Student: What surface does this minibinder cover on its target, a GIY-YIG nuclease family protein?

Tutor: It lies across the target's N-terminal segment, a lysine-rich stretch of strand and loop, and a nearby patch of prolines, phenylalanines and aspartate. All the structures and effects we discuss are computed rather than measured, with each outcome resting on how a predicted interface scores.

Student: Here is the target: MRFLRMEGPYNLNSETLKAKVTLTSPGNYAIGRESEKGKFLVGYIGRSDSDVRARLESWISKTKWTHFKFSYAASPQAAFEKECDNFHDFDPPDNFTHPERPEGTNWSCPCCKIFG

And here is the 73-residue starting binder: MSPELRKLARAILKIGIGLLVTPKFSDATLEREVKRIAEETFKVKLSESEVKEIVEFIKENYEEMLDKLEDNN

The predicted pose of the binder on its target:
């Protein structure tokens, strides 16, 4: 069984983001939809190193997925590592490339050796 | 179906889920979407028989693929 360990699912719109994602913080997110069984289907995973609400806002007009989940991260590196975990765990249909680390970091993926 | 075609079929099904392709579409629509994904995303031209095999694969494996994308929070 696979776990995002995130809050949600919520409808992906500005009103809900303002109500539910109240902190300006690094974080992780998933965009998706509910299945006929009432489960959250993961369509895309991502992170923000600074403001997960703003990142989710930018998706509203760009995606056919209707719902989101999110979690805050203690640091940009924690968000990166969780994004890697989510990428490898779910292999989502809309994630075509492995999560990227910021320039100048020596961070590695906890799941594979893409960065050495 | 060959191991190679099965691997491609699984990849096409996953992309199709992201494009909201569903086994509730008609066979004609499914064939068209399979051809489009193969050519545009994977740069592969499929024979008509391969397209039909992949459409049957989609019908048989769609729910399993959805189950793999489910969060169990």
């Amino acid at each position: 069984m696979r776990f995002l360990r995130m809050e949600g699912p919520y409808n992906l719109n500005s009103e809900t983001l303002k109500a539910k994602v109240t902190l300006t913080s690094p974080g992780n997110y998933a965009i998706g939809r509910e299945s006929e069984k009432g489960k959250f289907l993961v369509g895309y995973i991502g992170r923000s190193d600074s403001d997960v609400r703003a990142r989710l806002e930018s998706w509203i007009s760009k995606t056919k997925w209707t719902h989101f989940k999110f979690s805050y991260a203690a640091s940009p590196q924690a968000a990166f590592e969780k994004e890697c975990d989510n990428f490898h765990d779910f292999d989502p249909p809309d994630n075509f490339t492995h999560p990227e680390r910021p320039e100048g970091t020596n961070w590695s993926c906890p799941c594979c050796k893409i960065f050495g | 179906m060959s191991p190679e075609l099965r691997k491609l079929a699984r990849a096409i099904l996953k992309i199709g889920i992201g494009l909201l392709v569903t086994p509730k579409f008609s066979d004609a629509t499914l064939e068209r979407e399979v051809k489009r994904i193969a050519e545009e995303t994977f740069k592969v031209k499929l024979s008509e028989s391969e397209v039909k095999e992949i459409v049957e694969f989609i019908k048989e494996n769609y729910e399993e693929m959805l189950d793999k994308l489910e969060d169990n929070n």

The first mutation is Asn72Tyr, in the binder's tail. The asparagine rests against target Met1 and Phe3 and hydrogen-bonds to target Arg2 and Lys39. What happens?

Tutor: The modelled interaction gets weaker. Tyrosine keeps the packing and the backbone pairing with target Arg2, and lies against target Lys39, but the asparagine's side-chain hydrogen bonds are gone. They probably matter more than added bulk.

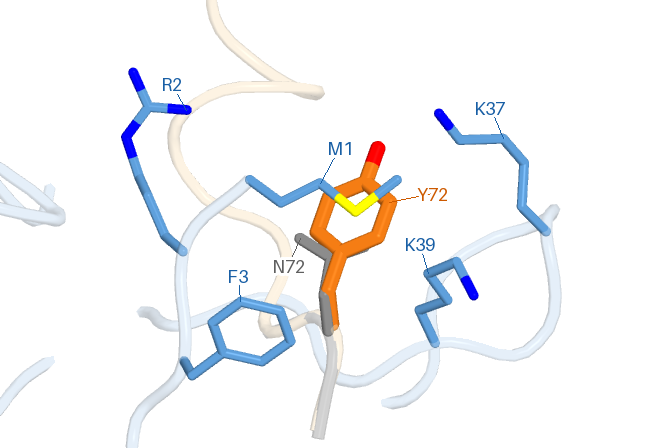
Asn72Tyr, with the old side chain in gray, the new one in orange, and target Met1, Arg2, Phe3 and Lys39 in blue. Only one of the repeated predictions is pictured each time, with dashes for its possible hydrogen bonds; the discussion ignores those that don't recur across predictions.

Student: Back on the starting design, what about Lys24Ile with Glu70Lys? Binder Lys24 forms a salt bridge with target Glu36, while binder Glu70 forms one with target Lys37 and touches target Lys39 and Leu41.

Tutor: The pair is predicted to weaken binding greatly, and the binder can't be placed reliably. A positive charge among the target's lysines may be repelled, though either mutation could be responsible.

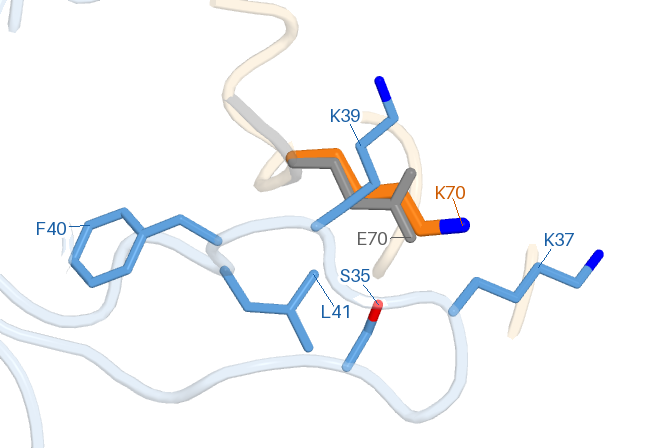
Glu70Lys beside target Lys37, Lys39 and Leu41.

Student: Binder Lys68 lies against target Arg2. How does Lys68Glu fare?

Tutor: It is about level by the score and isn't kept. Glutamate still touches the arginine, while binder Asp67 loses its salt bridge to target Lys37 and binder Asn72 its hydrogen bond to target Lys39. Those losses may offset a more suitable charge.

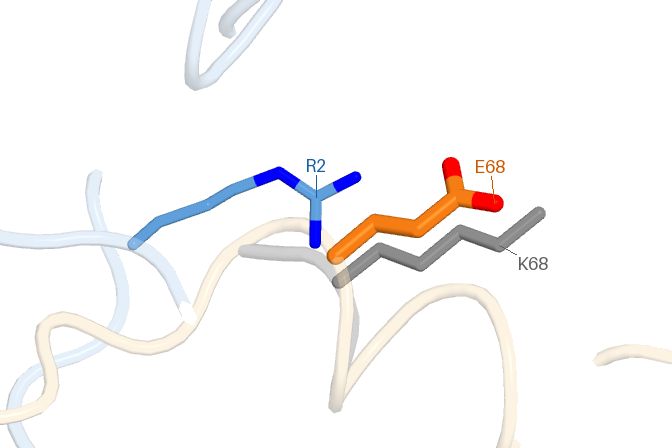
Lys68Glu next to target Arg2.

Student: Suppose Lys68Glu comes with Leu69Glu. That leucine sits against target Pro93, and its backbone pairs with target Val42.

Tutor: Then the modelled interaction gets much weaker, with no dependable arrangement to inspect. Since Lys68Glu alone changes little, suspicion falls on Leu69Glu, which puts a charge against a nonpolar proline ring.

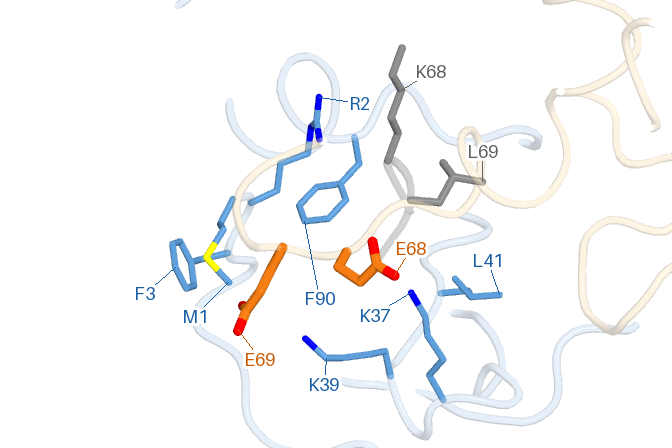
Leu69Glu and Lys68Glu laid onto the earlier design's pose, near target Arg2, Leu41 and Phe90.

Student: Next, Leu69Phe replaces the same leucine, together with Asp71Tyr. Binder Asp71 nestles among target Leu4, Phe40 and Phe90, hydrogen-bonds to the backbones of that leucine and Phe40, and forms a salt bridge with target Lys69.

Tutor: This design is far inferior by the score, and its placement is uncertain. Tyrosine removes the charge and may overfill the aspartate's site, but its effect can't be separated from the phenylalanine's.

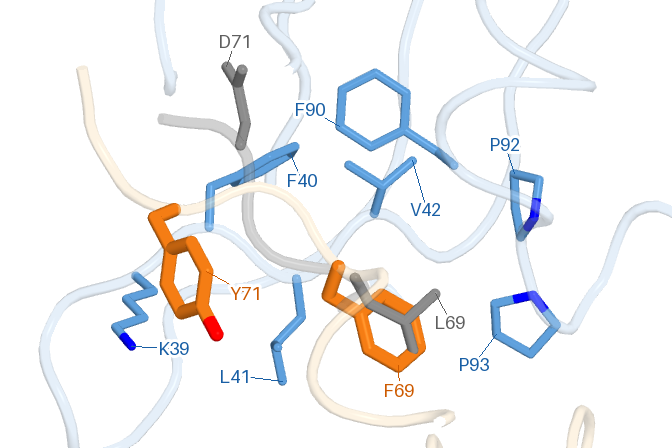
Asp71Tyr and Leu69Phe with target Phe40, Val42, Phe90 and Pro93.

Student: What about Glu63Asp with Glu70Leu? Binder Glu63, in the third helix, has no lasting target contact, and binder Glu70 has that salt bridge to target Lys37.

Tutor: Together they are predicted to strengthen binding, so both carry forward in the best design so far. Leucine gives up the salt bridge but still lies against target Lys39 and Leu41. It plausibly suits the target's leucine and the hydrocarbon stems of its lysines, although neither mutation is tested alone.

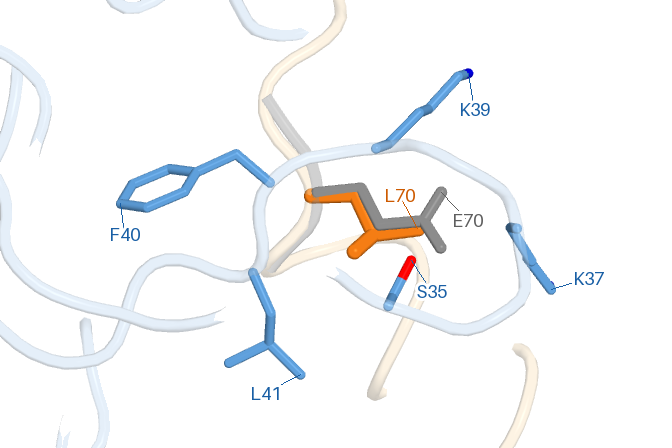
Glu70Leu among target Lys37, Lys39 and Leu41.

Student: On that background, Asp71Glu lengthens the acid that pairs with target Lys69. What follows?

Tutor: A much weaker modelled interaction. Glutamate keeps the salt bridge and hydrogen bonds but no longer packs against target Phe40. Contacts with target Arg2 rearrange, and binder Asp67 loses its salt bridge to target Lys37. The extra carbon seems to push the tail out of its fit.

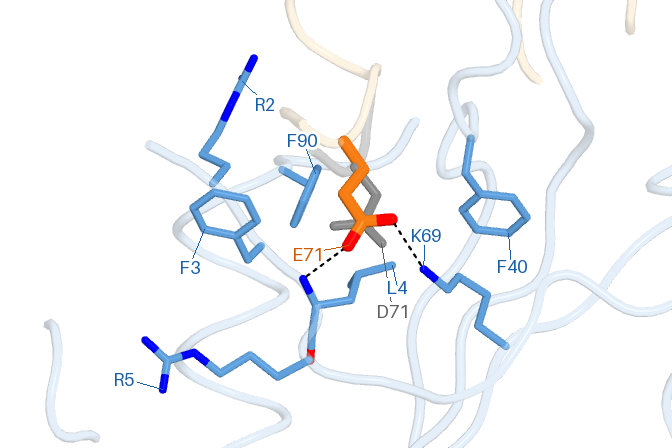
Asp71Glu with target Leu4, Phe40, Lys69 and Phe90.

Student: In the binder's first helix, Lys14 forms a salt bridge with target Asp91 and leans on target Pro93. What does Lys14Val do?

Tutor: It is predicted to weaken binding sharply, leaving no trustworthy bound structure. A short, uncharged valine presumably can't replace the lysine's reach to the aspartate.

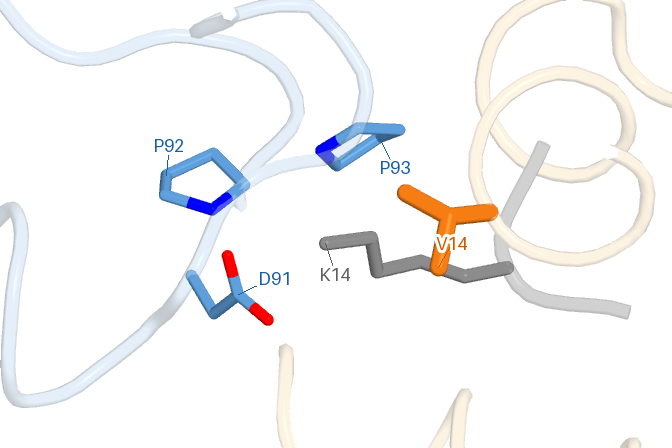
Lys14Val facing target Asp91, Pro92 and Pro93.

Student: And Leu66Tyr, where the binder's leucine meets target Leu41?

Tutor: That is inferior by the score. Tyrosine keeps the contact and adds a hydrogen bond to target Glu36. However, binder Asp67 loses its salt bridge, and binder Lys68 comes near the like charge of target Arg2. Those shifts may outweigh the new bond.

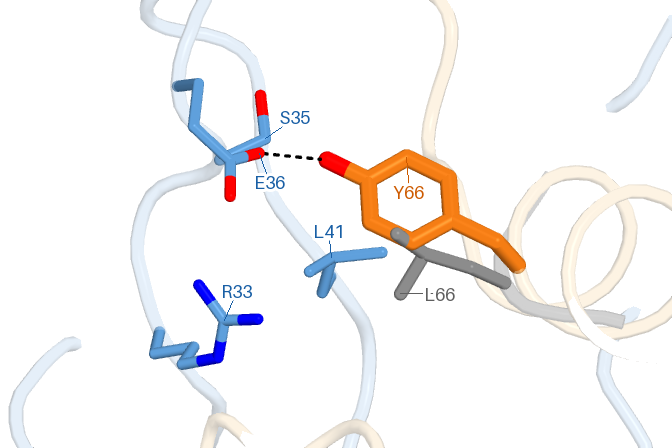
Leu66Tyr near target Glu36 and Leu41.

Student: Binder Leu20, in a loop, rests on target Arg33. How about Leu20Gly?

Tutor: The modelled interaction gets stronger, and this becomes the best design so far. Glycine only grazes the arginine, while binder Leu66 gains contact with target Lys37. Perhaps a more flexible loop lets the binder settle better, but the local contacts don't explain the gain.

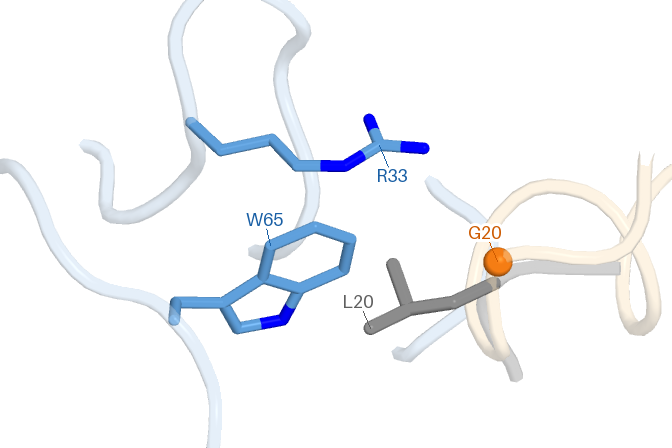
Leu20Gly beside target Arg33 and Trp65.

Student: With glycine kept, next come Lys24Arg and Tyr62Gln. Binder Lys24 now has no consistent partner, and binder Tyr62 just brushes target Glu36.

Tutor: They are predicted to weaken binding. Arginine forms a salt bridge with target Glu36, but glutamine finds no stable contact, and binder Leu66 and Leu70 both come away from target Lys37. The lost packing may be the cost, whichever mutation causes it.

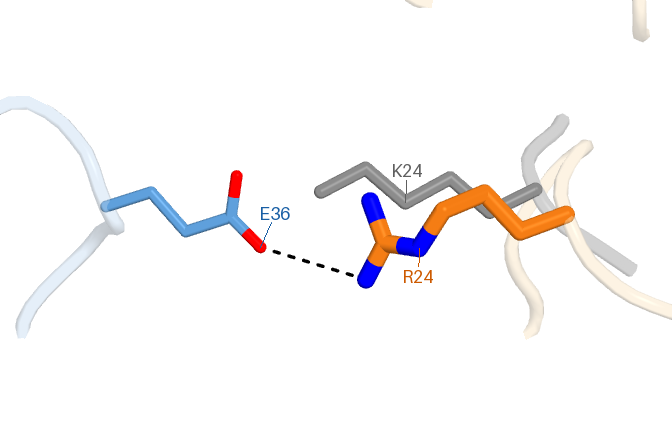
Lys24Arg with target Glu36.

Student: Asp71Glu now appears on the design carrying Leu20Gly, with the aspartate still held by target Leu4, Phe40, Lys69 and Phe90. What is the result here?

Tutor: It is far inferior by the score again. The polar links survive, but packing against target Phe40 goes, and binder Asp67 switches its salt bridge from target Lys37 to target Arg2. This suggests that the site selects for length, even when the charge is unchanged.

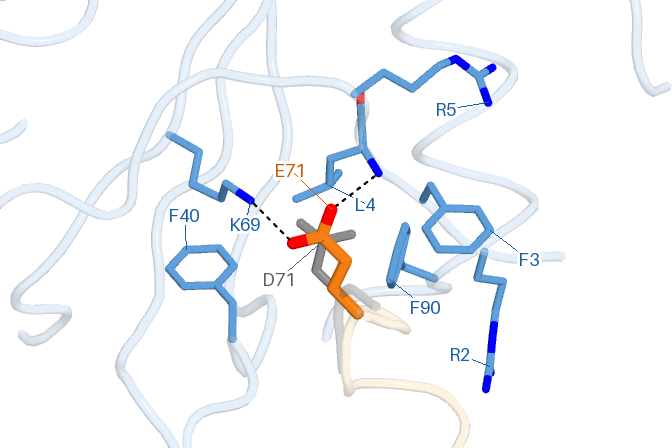
Asp71Glu amid target Arg2, Leu4, Phe40 and Lys69.

Student: What about Lys68Tyr, at the binder position touching target Arg2?

Tutor: The modelled interaction gets far weaker, and no convincing complex emerges. Glutamate is tolerated here in the starting design, so the bulky ring is a likelier cause than the loss of positive charge.

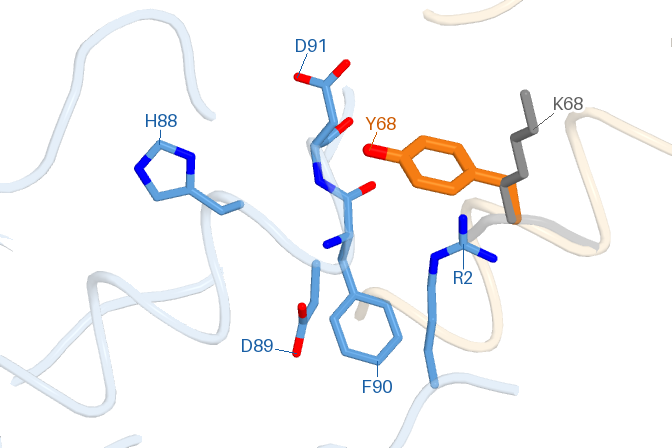
Lys68Tyr laid onto the earlier design's pose, with target Arg2, Asp89 and Phe90.

Student: And Lys14Tyr, replacing the binder lysine that meets target Asp91 and Pro93?

Tutor: It is predicted to weaken binding severely, and the binder's position is unresolved. Neither small valine nor large tyrosine substitutes, which points to the salt bridge as the likely need.

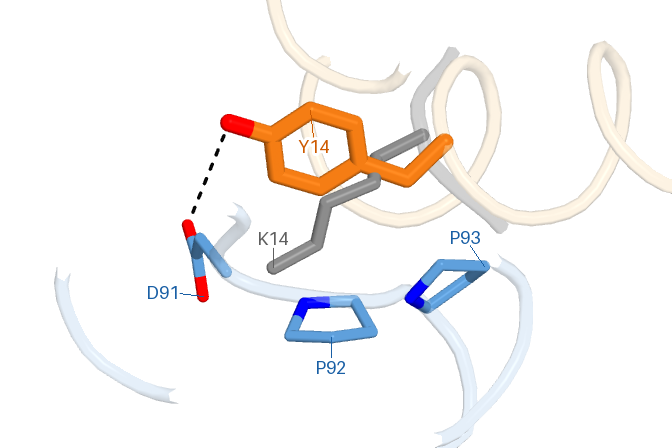
Lys14Tyr beside target Asp91, Pro92 and Pro93.

Student: Binder Leu70 lies against target Lys37, Lys39 and Leu41. How does Leu70Gln compare?

Tutor: By the score, it is inferior. Glutamine hydrogen-bonds to target Ser35 and still touches target Lys39 and Leu41, but both it and binder Leu66 lose target Lys37. That supports a preference for nonpolar packing here.

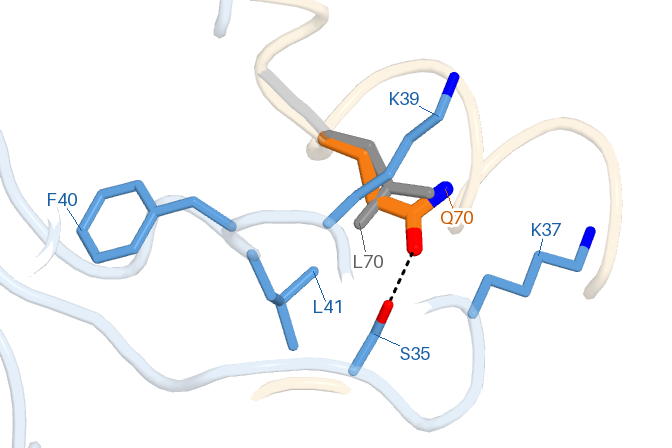
Leu70Gln with target Ser35, Lys37, Lys39 and Leu41.

Student: What does Tyr62Leu do? That binder tyrosine makes only glancing contact with target Glu36.

Tutor: The modelled interaction gets much weaker. Leucine has no regular target partner, and binder Leu66 and Leu70 lose target Lys37, although binder Lys14 gains contacts. The design containing Tyr62Gln shows the same loss, so the tyrosine may help position the third helix and tail.

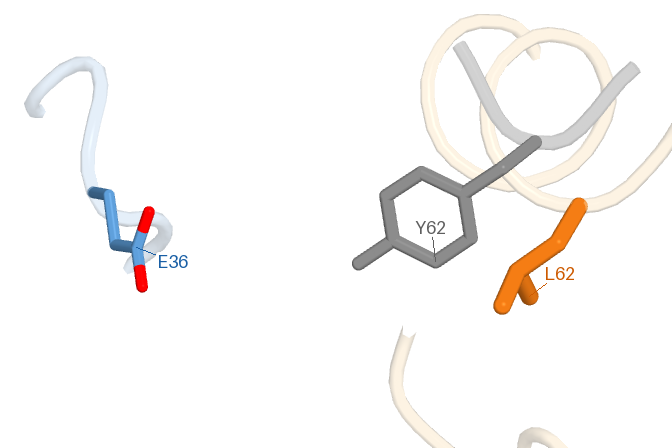
Tyr62Leu near target Glu36.

Student: Binder Leu19, in the first helix, scarcely reaches target Lys64. What happens with Leu19Asp?

Tutor: This design is superior by the score and becomes the best design so far. Aspartate forms a salt bridge with that lysine, apparently turning a marginal contact into a useful charge pair.

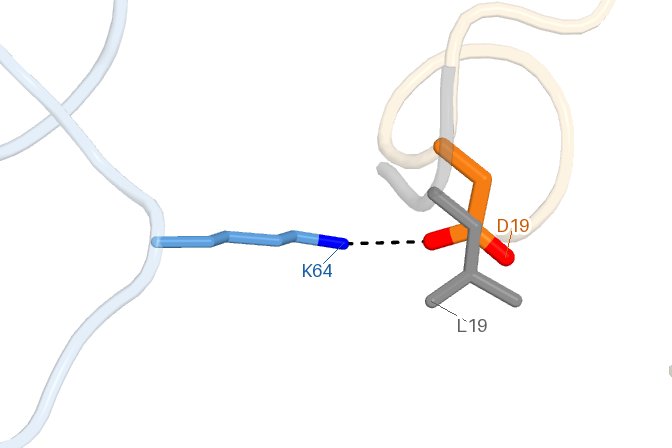
Leu19Asp next to target Lys64.

Student: From there, consider Lys14Arg with Ile17Glu. Binder Lys14 engages both the charge and the backbone of target Asp91 and lies along target Pro92 and Pro93. Binder Ile17 hydrogen-bonds through its backbone to target Arg33.

Tutor: The combination is predicted to weaken binding greatly, with no reliable geometry to examine. Arginine's broader tip may fit poorly, or glutamate may disturb the helix's packing. The pair doesn't tell us which.

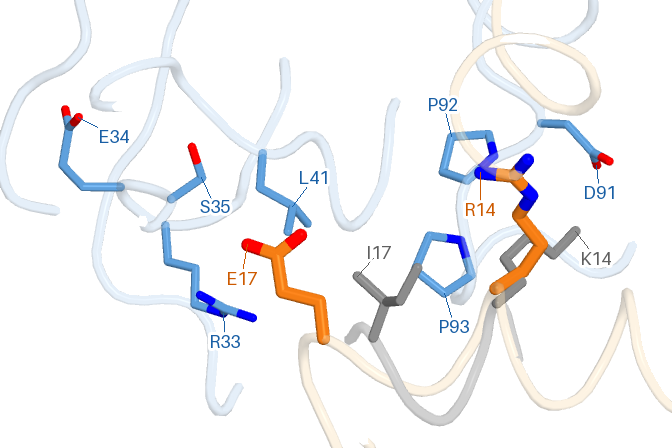
Lys14Arg and Ile17Glu laid onto the earlier design's pose, with target Arg33, Asp91, Pro92 and Pro93.

Student: Which design is best overall?

Tutor: The one carrying Leu19Asp, Leu20Gly, Glu63Asp and Glu70Leu. It is far superior to the start by the score, and its interface is predicted with confidence. Its sequence is: MSPELRKLARAILKIGIGDGVTPKFSDATLEREVKRIAEETFKVKLSESEVKEIVEFIKENYDEMLDKLLDNN

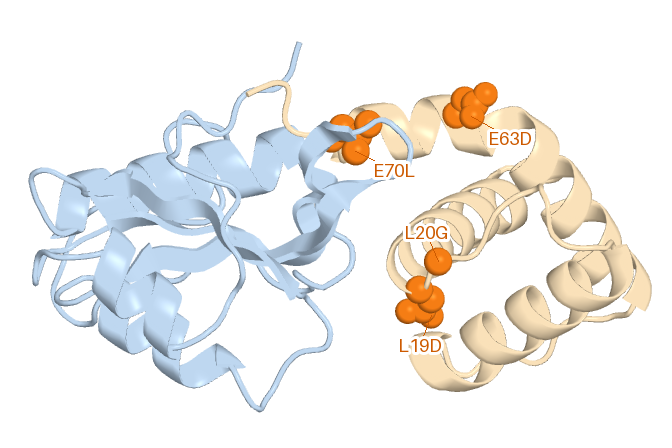
The final complex, with the target in pale blue, the binder in pale orange and the side chains that differ from the start as orange spheres.

Student: So what does this target want from a binder?

Tutor: The predictions favor a C-terminal segment whose backbone pairs with target Arg2, Phe40 and Val42. Within it, they favor a short acid at binder position 71 to meet target Lys69, a hydrogen-bonding asparagine at 72, leucine at 70 across target Lys37, Lys39 and Leu41, and probably leucine at 69 against target Pro93.

Elsewhere on the binder, they favor lysine at 14 for target Asp91, aspartate at 19 for target Lys64, glycine at 20, leucine at 66, and tyrosine at 62, which hydrogen-bonds to target Glu36 in the final design.

They argue against lengthening binder Asp71, removing the charge at binder position 14, or putting tyrosine at 66, 68 or 72. They also disfavor gaining a hydrogen bond or salt bridge at the expense of the contacts around target Lys37.